# Fitting a nanobody to the helical face of a STAS domain

The site on this STAS domain-containing protein mixes greasy helical side chains with lysine and arginine. A binder must cover the nonpolar surface while leaving nearby charged and polar groups with water or another partner.

Target sequence: MAAPLKIIKPAGRIDSVKANELCNQVSALLATGNNQVLLDMTDVCSIDSSGLSALIIALKMLRTAGGNLYLCSIAAPVRDLLNLTRMDRLFEQPQDSQFEHDRQDTKYSGLKSC

Starting nanobody: QVQLQESGGGLVQAGGSLRLSCAASGSDDVIIAMGWYRQAPGKEREFVAGINILGGTKYADSVKGRFTISRDNAKNTVYLQMNSLKPEDTAVYYCAVSLDLDMLDIPESEEGYDYWGQGTQVTVSS

Here is the predicted structure of the unmutated complex.
């Protein structure tokens, strides 16, 4: 049975301000019964330690609710930082058969592009 | 399977210092939390300190201000710097780790830690 997938698309540098916004957005989605979230990183150029912490906290929030956080379209600087810290291993890739999109977005079969 | 190797225990006079180390190996998975517990003879094992992958820490009240936990994520190693040691700190100290994301909260309960070291003796003489 496919679950609805909600998409958050941050932009620019994910610093402490954007980190708080991300966690607030995930909290709001959880409050409305949504626990499957895709973070579209297409427009993200960099991430600092606050941003990294927010990714992990958001992942925990969603998994505690029985859901998951997925990342896609990760640019090299961000991907390299995730690999250096081993945090890339925490994130699963979505499969098309697992999720129903809100029908607003093109389905993706892999994490590298949304 | 995660394998844990503790080191750094020994005999020290009251007021002295020791540094414990625990290296984790045998798994490519991310270690979410690492902690130290201790057990004195005839007592239950108790939480000492914990640290998560993000650098968040928690300490038992009895060691706060004297002990400092740290970790090296690249080496999968946790450290416990123990200063101002007291005879009451005498115990076998155990390293524990968890791969479970829920352990970001660093609960004091042992239930979330699935992998444990063999323990290292710390003896503080008066």
């Amino acid at each position: 049975m496919a679950a609805p997938l909600k998409i958050i698309k941050p932009a620019g540098r994910i610093d402490s301000v954007k980190a708080n916004e991300l966690c607030n957005q995930v909290s709001a989605l959880l409050a409305t019964g949504n626990n499957q979230v895709l973070l579209d990183m297409t427009d993200v150029c960099s991430i600092d330690s606050s941003g990294l912490s927010a990714l992990i906290i958001a992942l925990k929030m969603l998994r505690t609710a029985g859901g998951n956080l997925y990342l896609c379209s990760i640019a090299a600087p961000v991907r390299d930082l995730l690999n250096l810290t081993r945090m890339d291993r925490l994130f699963e890739q979505p499969q098309d058969s697992q999720f129903e999109h809100d029908r607003q977005d093109t389905k993706y079969s892999g994490l590298k592009s949304c | 399977q995660v394998q844990l190797q503790e080191s750094g225990g020994g005999l020290v006079q009251a007021g002295g210092s020791l540094r414990l180390s625990c290296a984790a190996s045998g798994s490519d998975d991310v270690i979410i939390a690492m902690g130290w517990y201790r057990q004195a003879p005839g007592k239950e094992r108790e939480f000492v300190a914990g640290i998560n992958i993000l650098g968040g820490t928690k300490y038992a009240d009895s060691v706060k201000g004297r002990f400092t936990i740290s970790r090296d994520n690249a080496k999968n190693t946790v450290y416990l710097q123990m200063n101002s040691l007291k005879p009451e700190d005498t115990a076998v100290y155990y390293c524990a780790v968890s791969l479970d994301l829920d352990m970001l909260d660093i609960p004091e309960s042992e239930e979330g830690y699935d992998y444990w070291g063999q323990g290292t003796q710390v003896t503080v003489s008066s």

Numbering is sequential along each chain rather than by an antibody scheme. All structures and binding outcomes here are computed, not measured.

At the start, the binder's CDR1 meets target R89 and L90, CDR2 covers S53, I56 and M87, CDR3 reaches I56, L59 and K60, and the framework touches R86. Each step makes substitutions in the best design so far, called the incumbent.

## Step 1: D29->E

The D29->E variant is predicted to engage the target about as strongly as the incumbent, which stays. Neither acid at this CDR1 position holds a steady contact. Neighbouring binder D28 gains a salt bridge to target R89, without evident benefit.

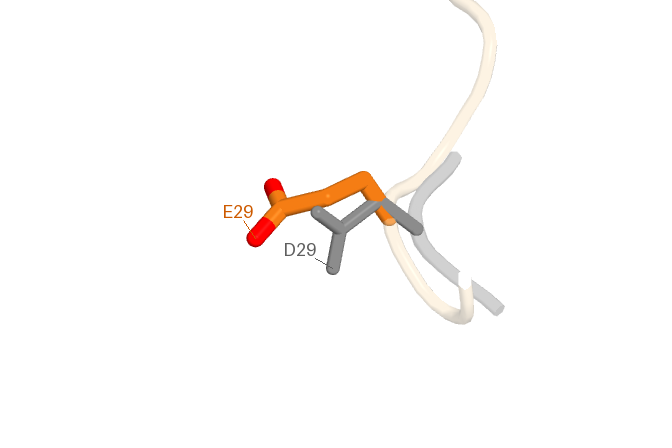
D29->E, with the old side chain gray and the new one orange; target residues, otherwise blue, are too distant to appear. These views use one predicted model apiece and draw its polar contacts as dashes; the text goes by what most predictions agree on, which may be fewer bonds.

## Step 2: V30->S

Set against the incumbent, V30->S shows far superior predicted binding and is carried forward. Valine rests against target R89 and L90. Serine keeps the L90 contact and hydrogen-bonds to the backbone of R86, a target loop residue, while framework N76 also settles against R86. A small hydroxyl side chain probably suits this spot because it satisfies a backbone polar group without crowding it.

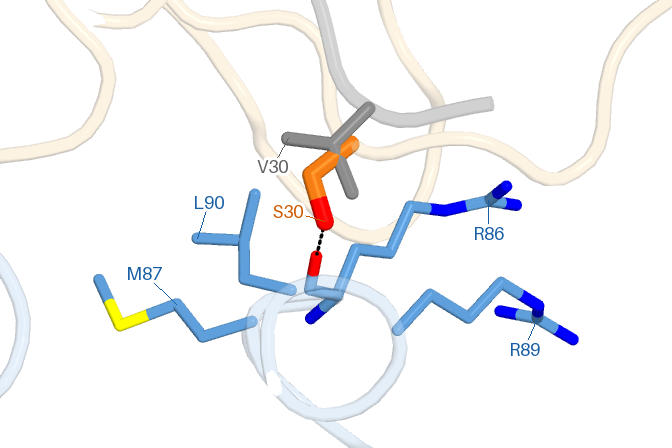
V30->S beside target R86, M87, R89 and L90.

## Step 3: S30->P/S109->G

The thing to know about S30->P/S109->G is that it weakens the modelled interaction. Proline touches target R86 and L90 but cannot donate a hydrogen bond. Binder N73 and A74 lose their backbone hydrogen bonds to R86, and N73 leaves target T85, although binder D29 gains a salt bridge to R89. Position 109 in CDR3 has no steady contact either way, making proline the likelier cause.

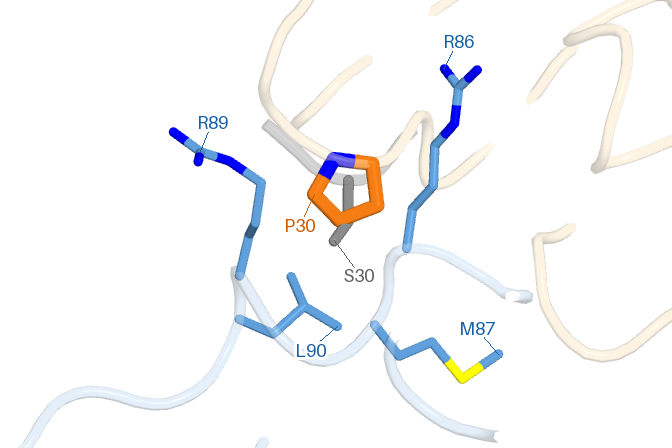
S30->P beside target R86, M87, R89 and L90.

## Step 4: S30->M

The S30->M variant is expected to engage the target far less strongly than the incumbent. It cannot be placed reliably, so its contacts are unknown. Methionine lacks the hydroxyl that bonds to target R86 and may be too long for the space.

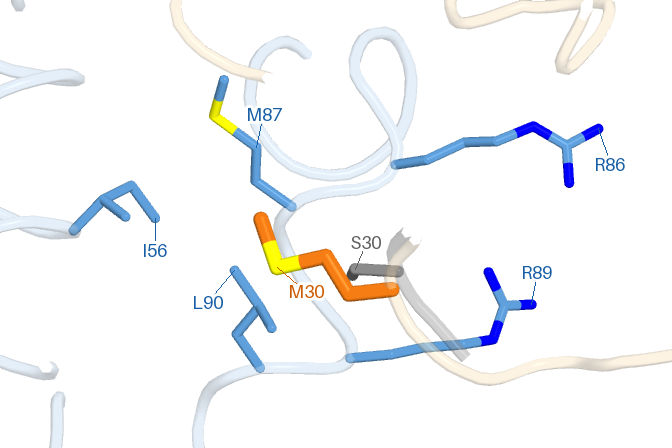
S30->M, overlaid on the incumbent's pose, with target I56, R86, M87, R89 and L90.

## Step 5: S30->L/I53->F

Compared with the incumbent, S30->L/I53->F has far inferior computed binding. In CDR2, phenylalanine keeps isoleucine's contact with target M87 and adds I56. Leucine still touches L90, but the hydrogen bonds from binder positions 30, 73 and 74 to R86 disappear, as does N73's contact with T85. Extra nonpolar contact seems a poor trade for that network, though either substitution could be at fault.

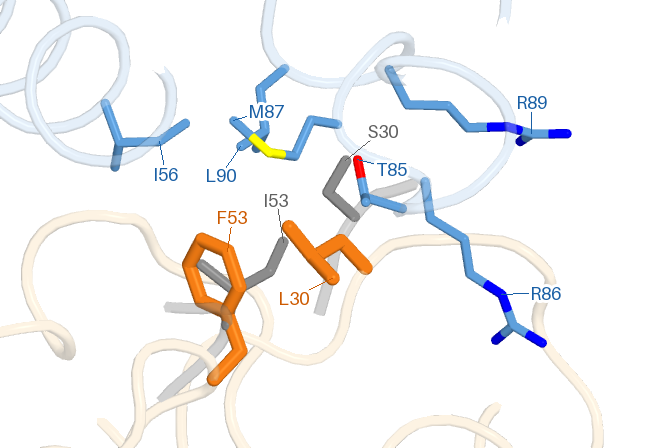
S30->L/I53->F among target I56, T85, R86, M87 and L90.

## Step 6: L104->Y

L104->Y greatly weakens the predicted interaction. This CDR3 leucine lies against target I56 and K60, whose long hydrocarbon stem can partner an aliphatic group. The variant has no dependable placement; tyrosine's larger, polar-tipped ring may not fit here.

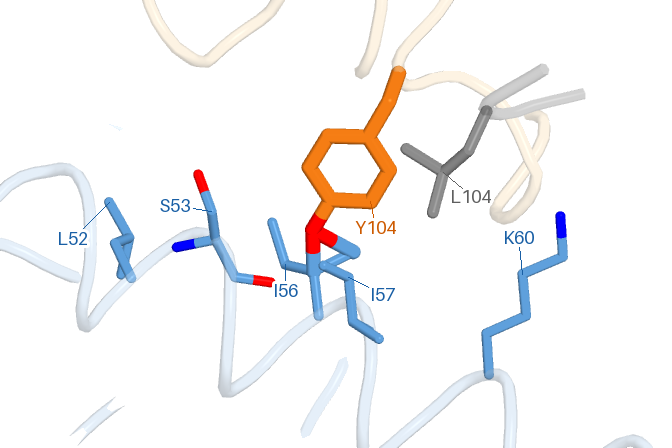
L104->Y near target S53, I56, I57 and K60.

## Step 7: D102->E/D105->Y

The D102->E/D105->Y variant is modelled as engaging the target far less strongly than the incumbent. Binder D102 only grazes target K60 and T64, whereas the longer glutamate forms a salt bridge with K60. Tyrosine at 105 leans on K60 but gives up aspartate's salt bridge. Moving the charge pair along CDR3 apparently does not replace the original arrangement.

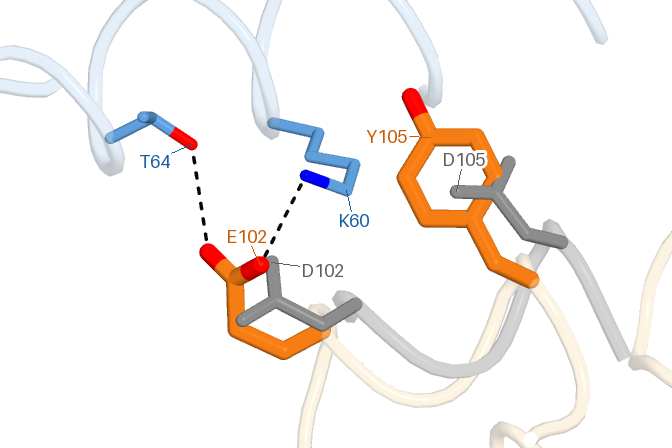
D102->E/D105->Y with target K60 and T64.

## Step 8: L101->I

When L101->I is set against the incumbent, its predicted binding is indistinguishable, and it is not kept. Both isomers contact target L59 and K60. Isoleucine also reaches R63, and binder D29 gains a salt bridge to R89, a reminder that added contacts need not improve a design.

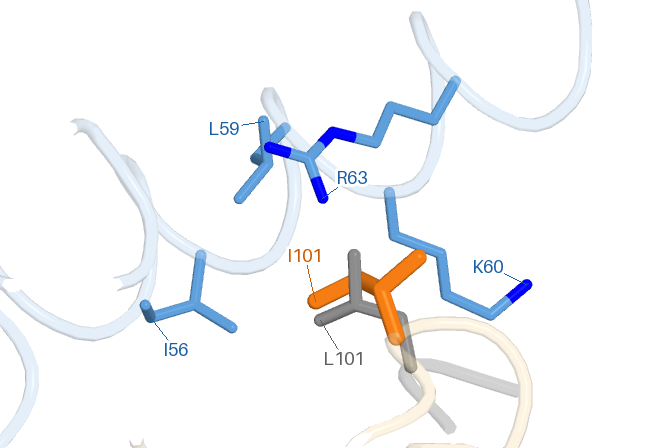
L101->I with target I56, L59, K60 and R63.

## Step 9: D29->S/S30->I

The main point about D29->S/S30->I is that it sharply weakens the computed interaction. No trustworthy pose emerges. Binder D29 merely brushes target R89, so losing S30's hydrogen bond to R86 is the more plausible explanation.

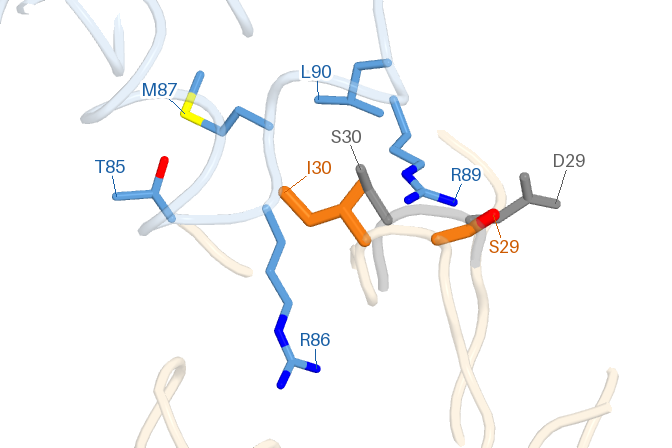
D29->S/S30->I near target T85, R86, R89 and L90.

## Step 10: I53->W/D105->M

The I53->W/D105->M variant is predicted to engage the target far less strongly than the incumbent. Its placement is uncertain. Tryptophan adds bulk where isoleucine meets target M87, and methionine removes the charge that pairs with K60. Either could be costly.

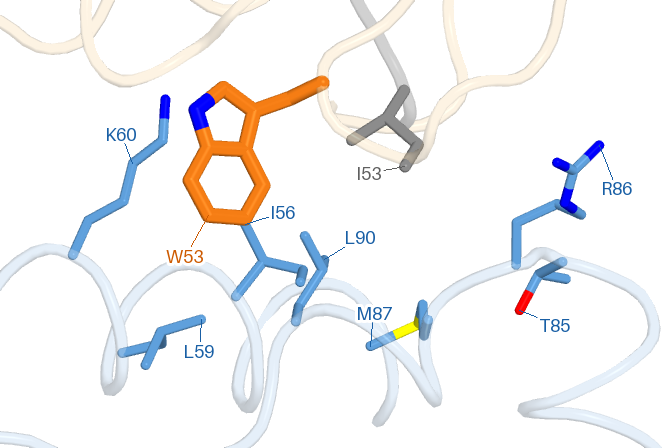
I53->W among target I56, T85, R86, M87 and L90.

## Step 11: I53->M

Against the incumbent, I53->M shows inferior modelled binding. Methionine retains target M87 and adds L90, so the contacts do not explain the decline. Ordering a more flexible side chain may carry a cost.

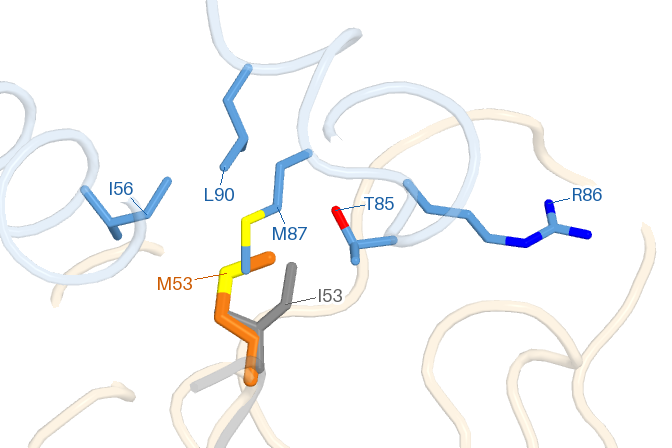
I53->M near target I56, M87 and L90.

## Step 12: S30->Y/I32->F

S30->Y/I32->F is expected to weaken the interaction greatly. Both original CDR1 residues touch target L90, and the serine also bonds to R86. The variant cannot be positioned with confidence; its aromatic rings may overfill this corner.

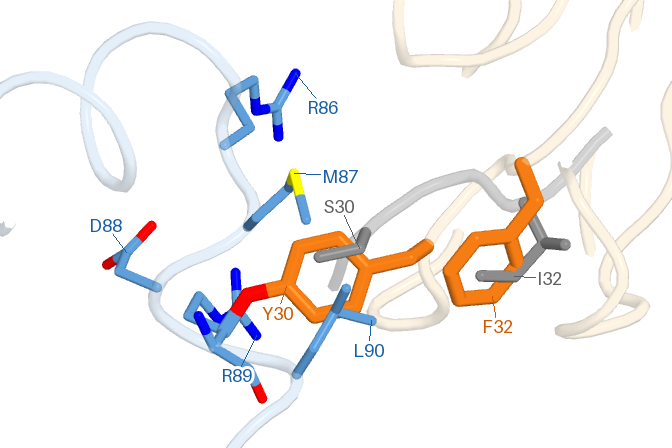
S30->Y/I32->F beside target R86, M87, R89 and L90.

## Step 13: D28->F/S30->I

In the prediction, D28->F/S30->I engages the target far less strongly than the incumbent. Aspartate lies against target R89, which uncharged phenylalanine only skims. Isoleucine touches R86 and L90 without serine's hydrogen bond. Binder N73 also loses its hold on T85 and R86, and N76 leaves R86, suggesting that the disturbance spreads to the framework.

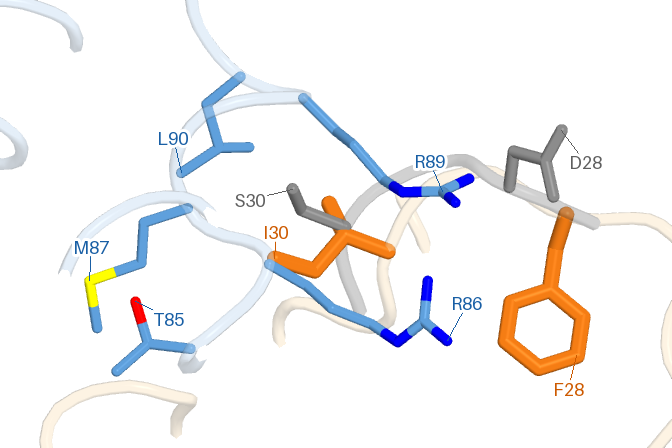
D28->F/S30->I with target T85, R86, R89 and L90.

## Step 14: L54->V/E111->G

Set against the incumbent, L54->V/E111->G shows superior predicted binding, and both substitutions are carried forward. In CDR2, valine contacts target S53 and I56 just as leucine does, while position 111 in CDR3 has no steady contact before or after. The contacts leave the gain unexplained, and neither substitution can be credited alone.

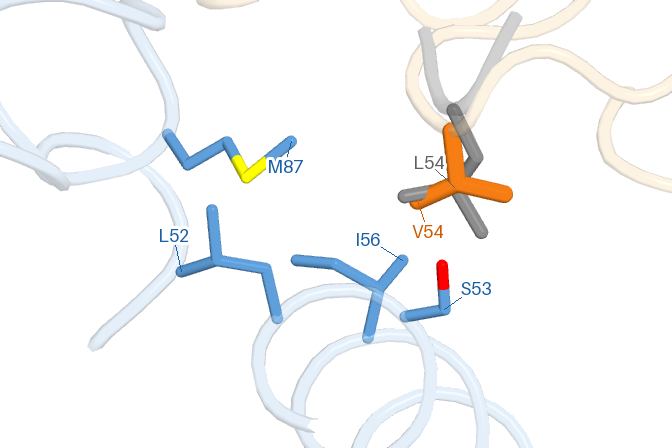
L54->V with target L52, S53, I56 and M87.

## Step 15: S30->P

The thing to know about S30->P alone is that it weakens the predicted interaction. Proline sits against target R86 and L90 without serine's hydrogen bond. Binder N73 and A74 lose their backbone bonds to R86, and D28 loses its salt bridge to R89. New backbone bonds, from binder S27 to R86 and D28 to R89, apparently fail to compensate.

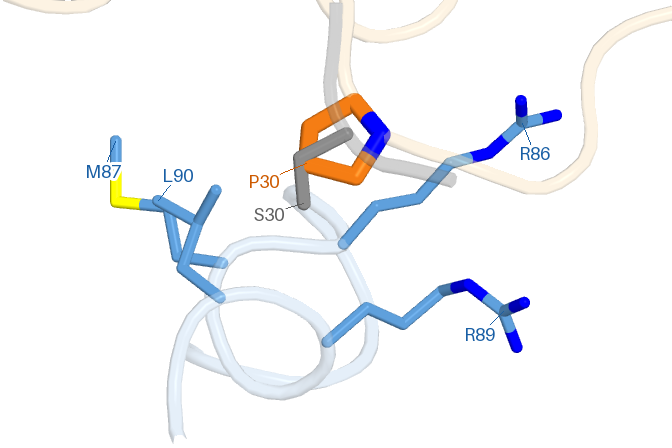
S30->P near target R86, M87, R89 and L90.

## Step 16: D105->E

The D105->E variant is computed to engage the target far less strongly than the incumbent. Glutamate keeps the charge but loses the salt bridge to target K60 and finds no steady partner. Binder D102 pairs with K60 instead, L104 leaves K60, V54 shifts from target I56 to L52, and D28 gains a backbone bond to R89. Side-chain length therefore seems to matter here along with charge.

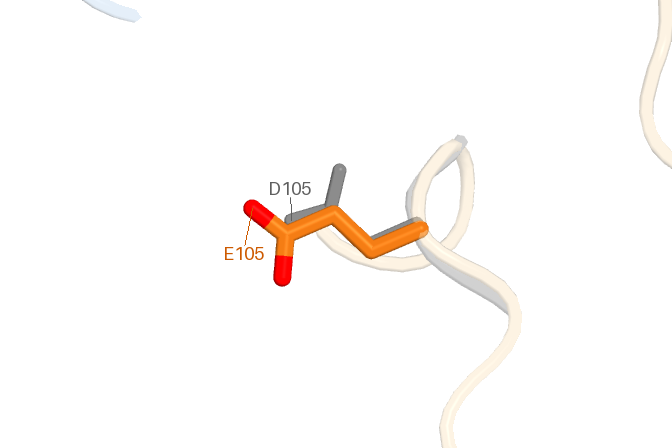
D105->E, with the incumbent overlaid on the variant's pose and no target residue near enough to draw.

## The resulting design

The best design carries V30->S/L54->V/E111->G. Its predicted binding is far better than that of the starting nanobody, and its interface is modelled with moderate confidence.

Final nanobody: QVQLQESGGGLVQAGGSLRLSCAASGSDDSIIAMGWYRQAPGKEREFVAGINIVGGTKYADSVKGRFTISRDNAKNTVYLQMNSLKPEDTAVYYCAVSLDLDMLDIPESEGGYDYWGQGTQVTVSS

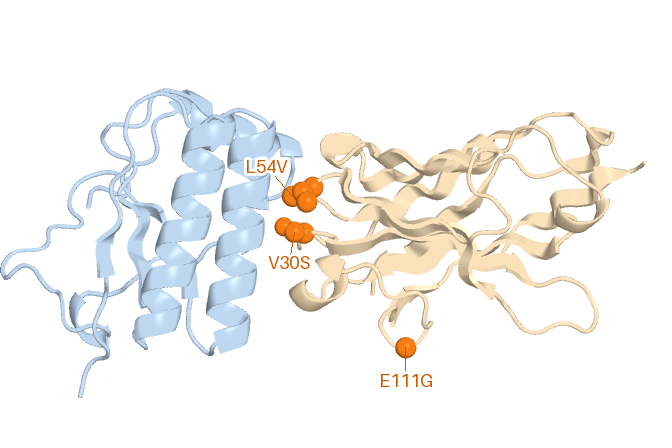
The final complex, with the target pale blue, the binder pale orange and side chains that differ from the start as orange spheres.

## What this target wants

Around target T85 and R86, the predictions favor close polar contact: serine at binder position 30, supported by framework N73, A74 and N76. At the charged residues, they favor aspartate at binder position 105 facing target K60, while binder D28 pairs with target R89.

The nonpolar surface is best served, among the variants tried, by moderate aliphatic side chains. Binder I32 meets target L90, I53 meets M87, V54 and L104 meet I56, and either leucine or isoleucine at 101 meets L59.

The predictions discourage proline or larger hydrophobic residues at 30, methionine at 53, tyrosine at 104, and even glutamate at 105. Aromatics at 28, 32 and 53 also warrant caution, although they appear only alongside other substitutions.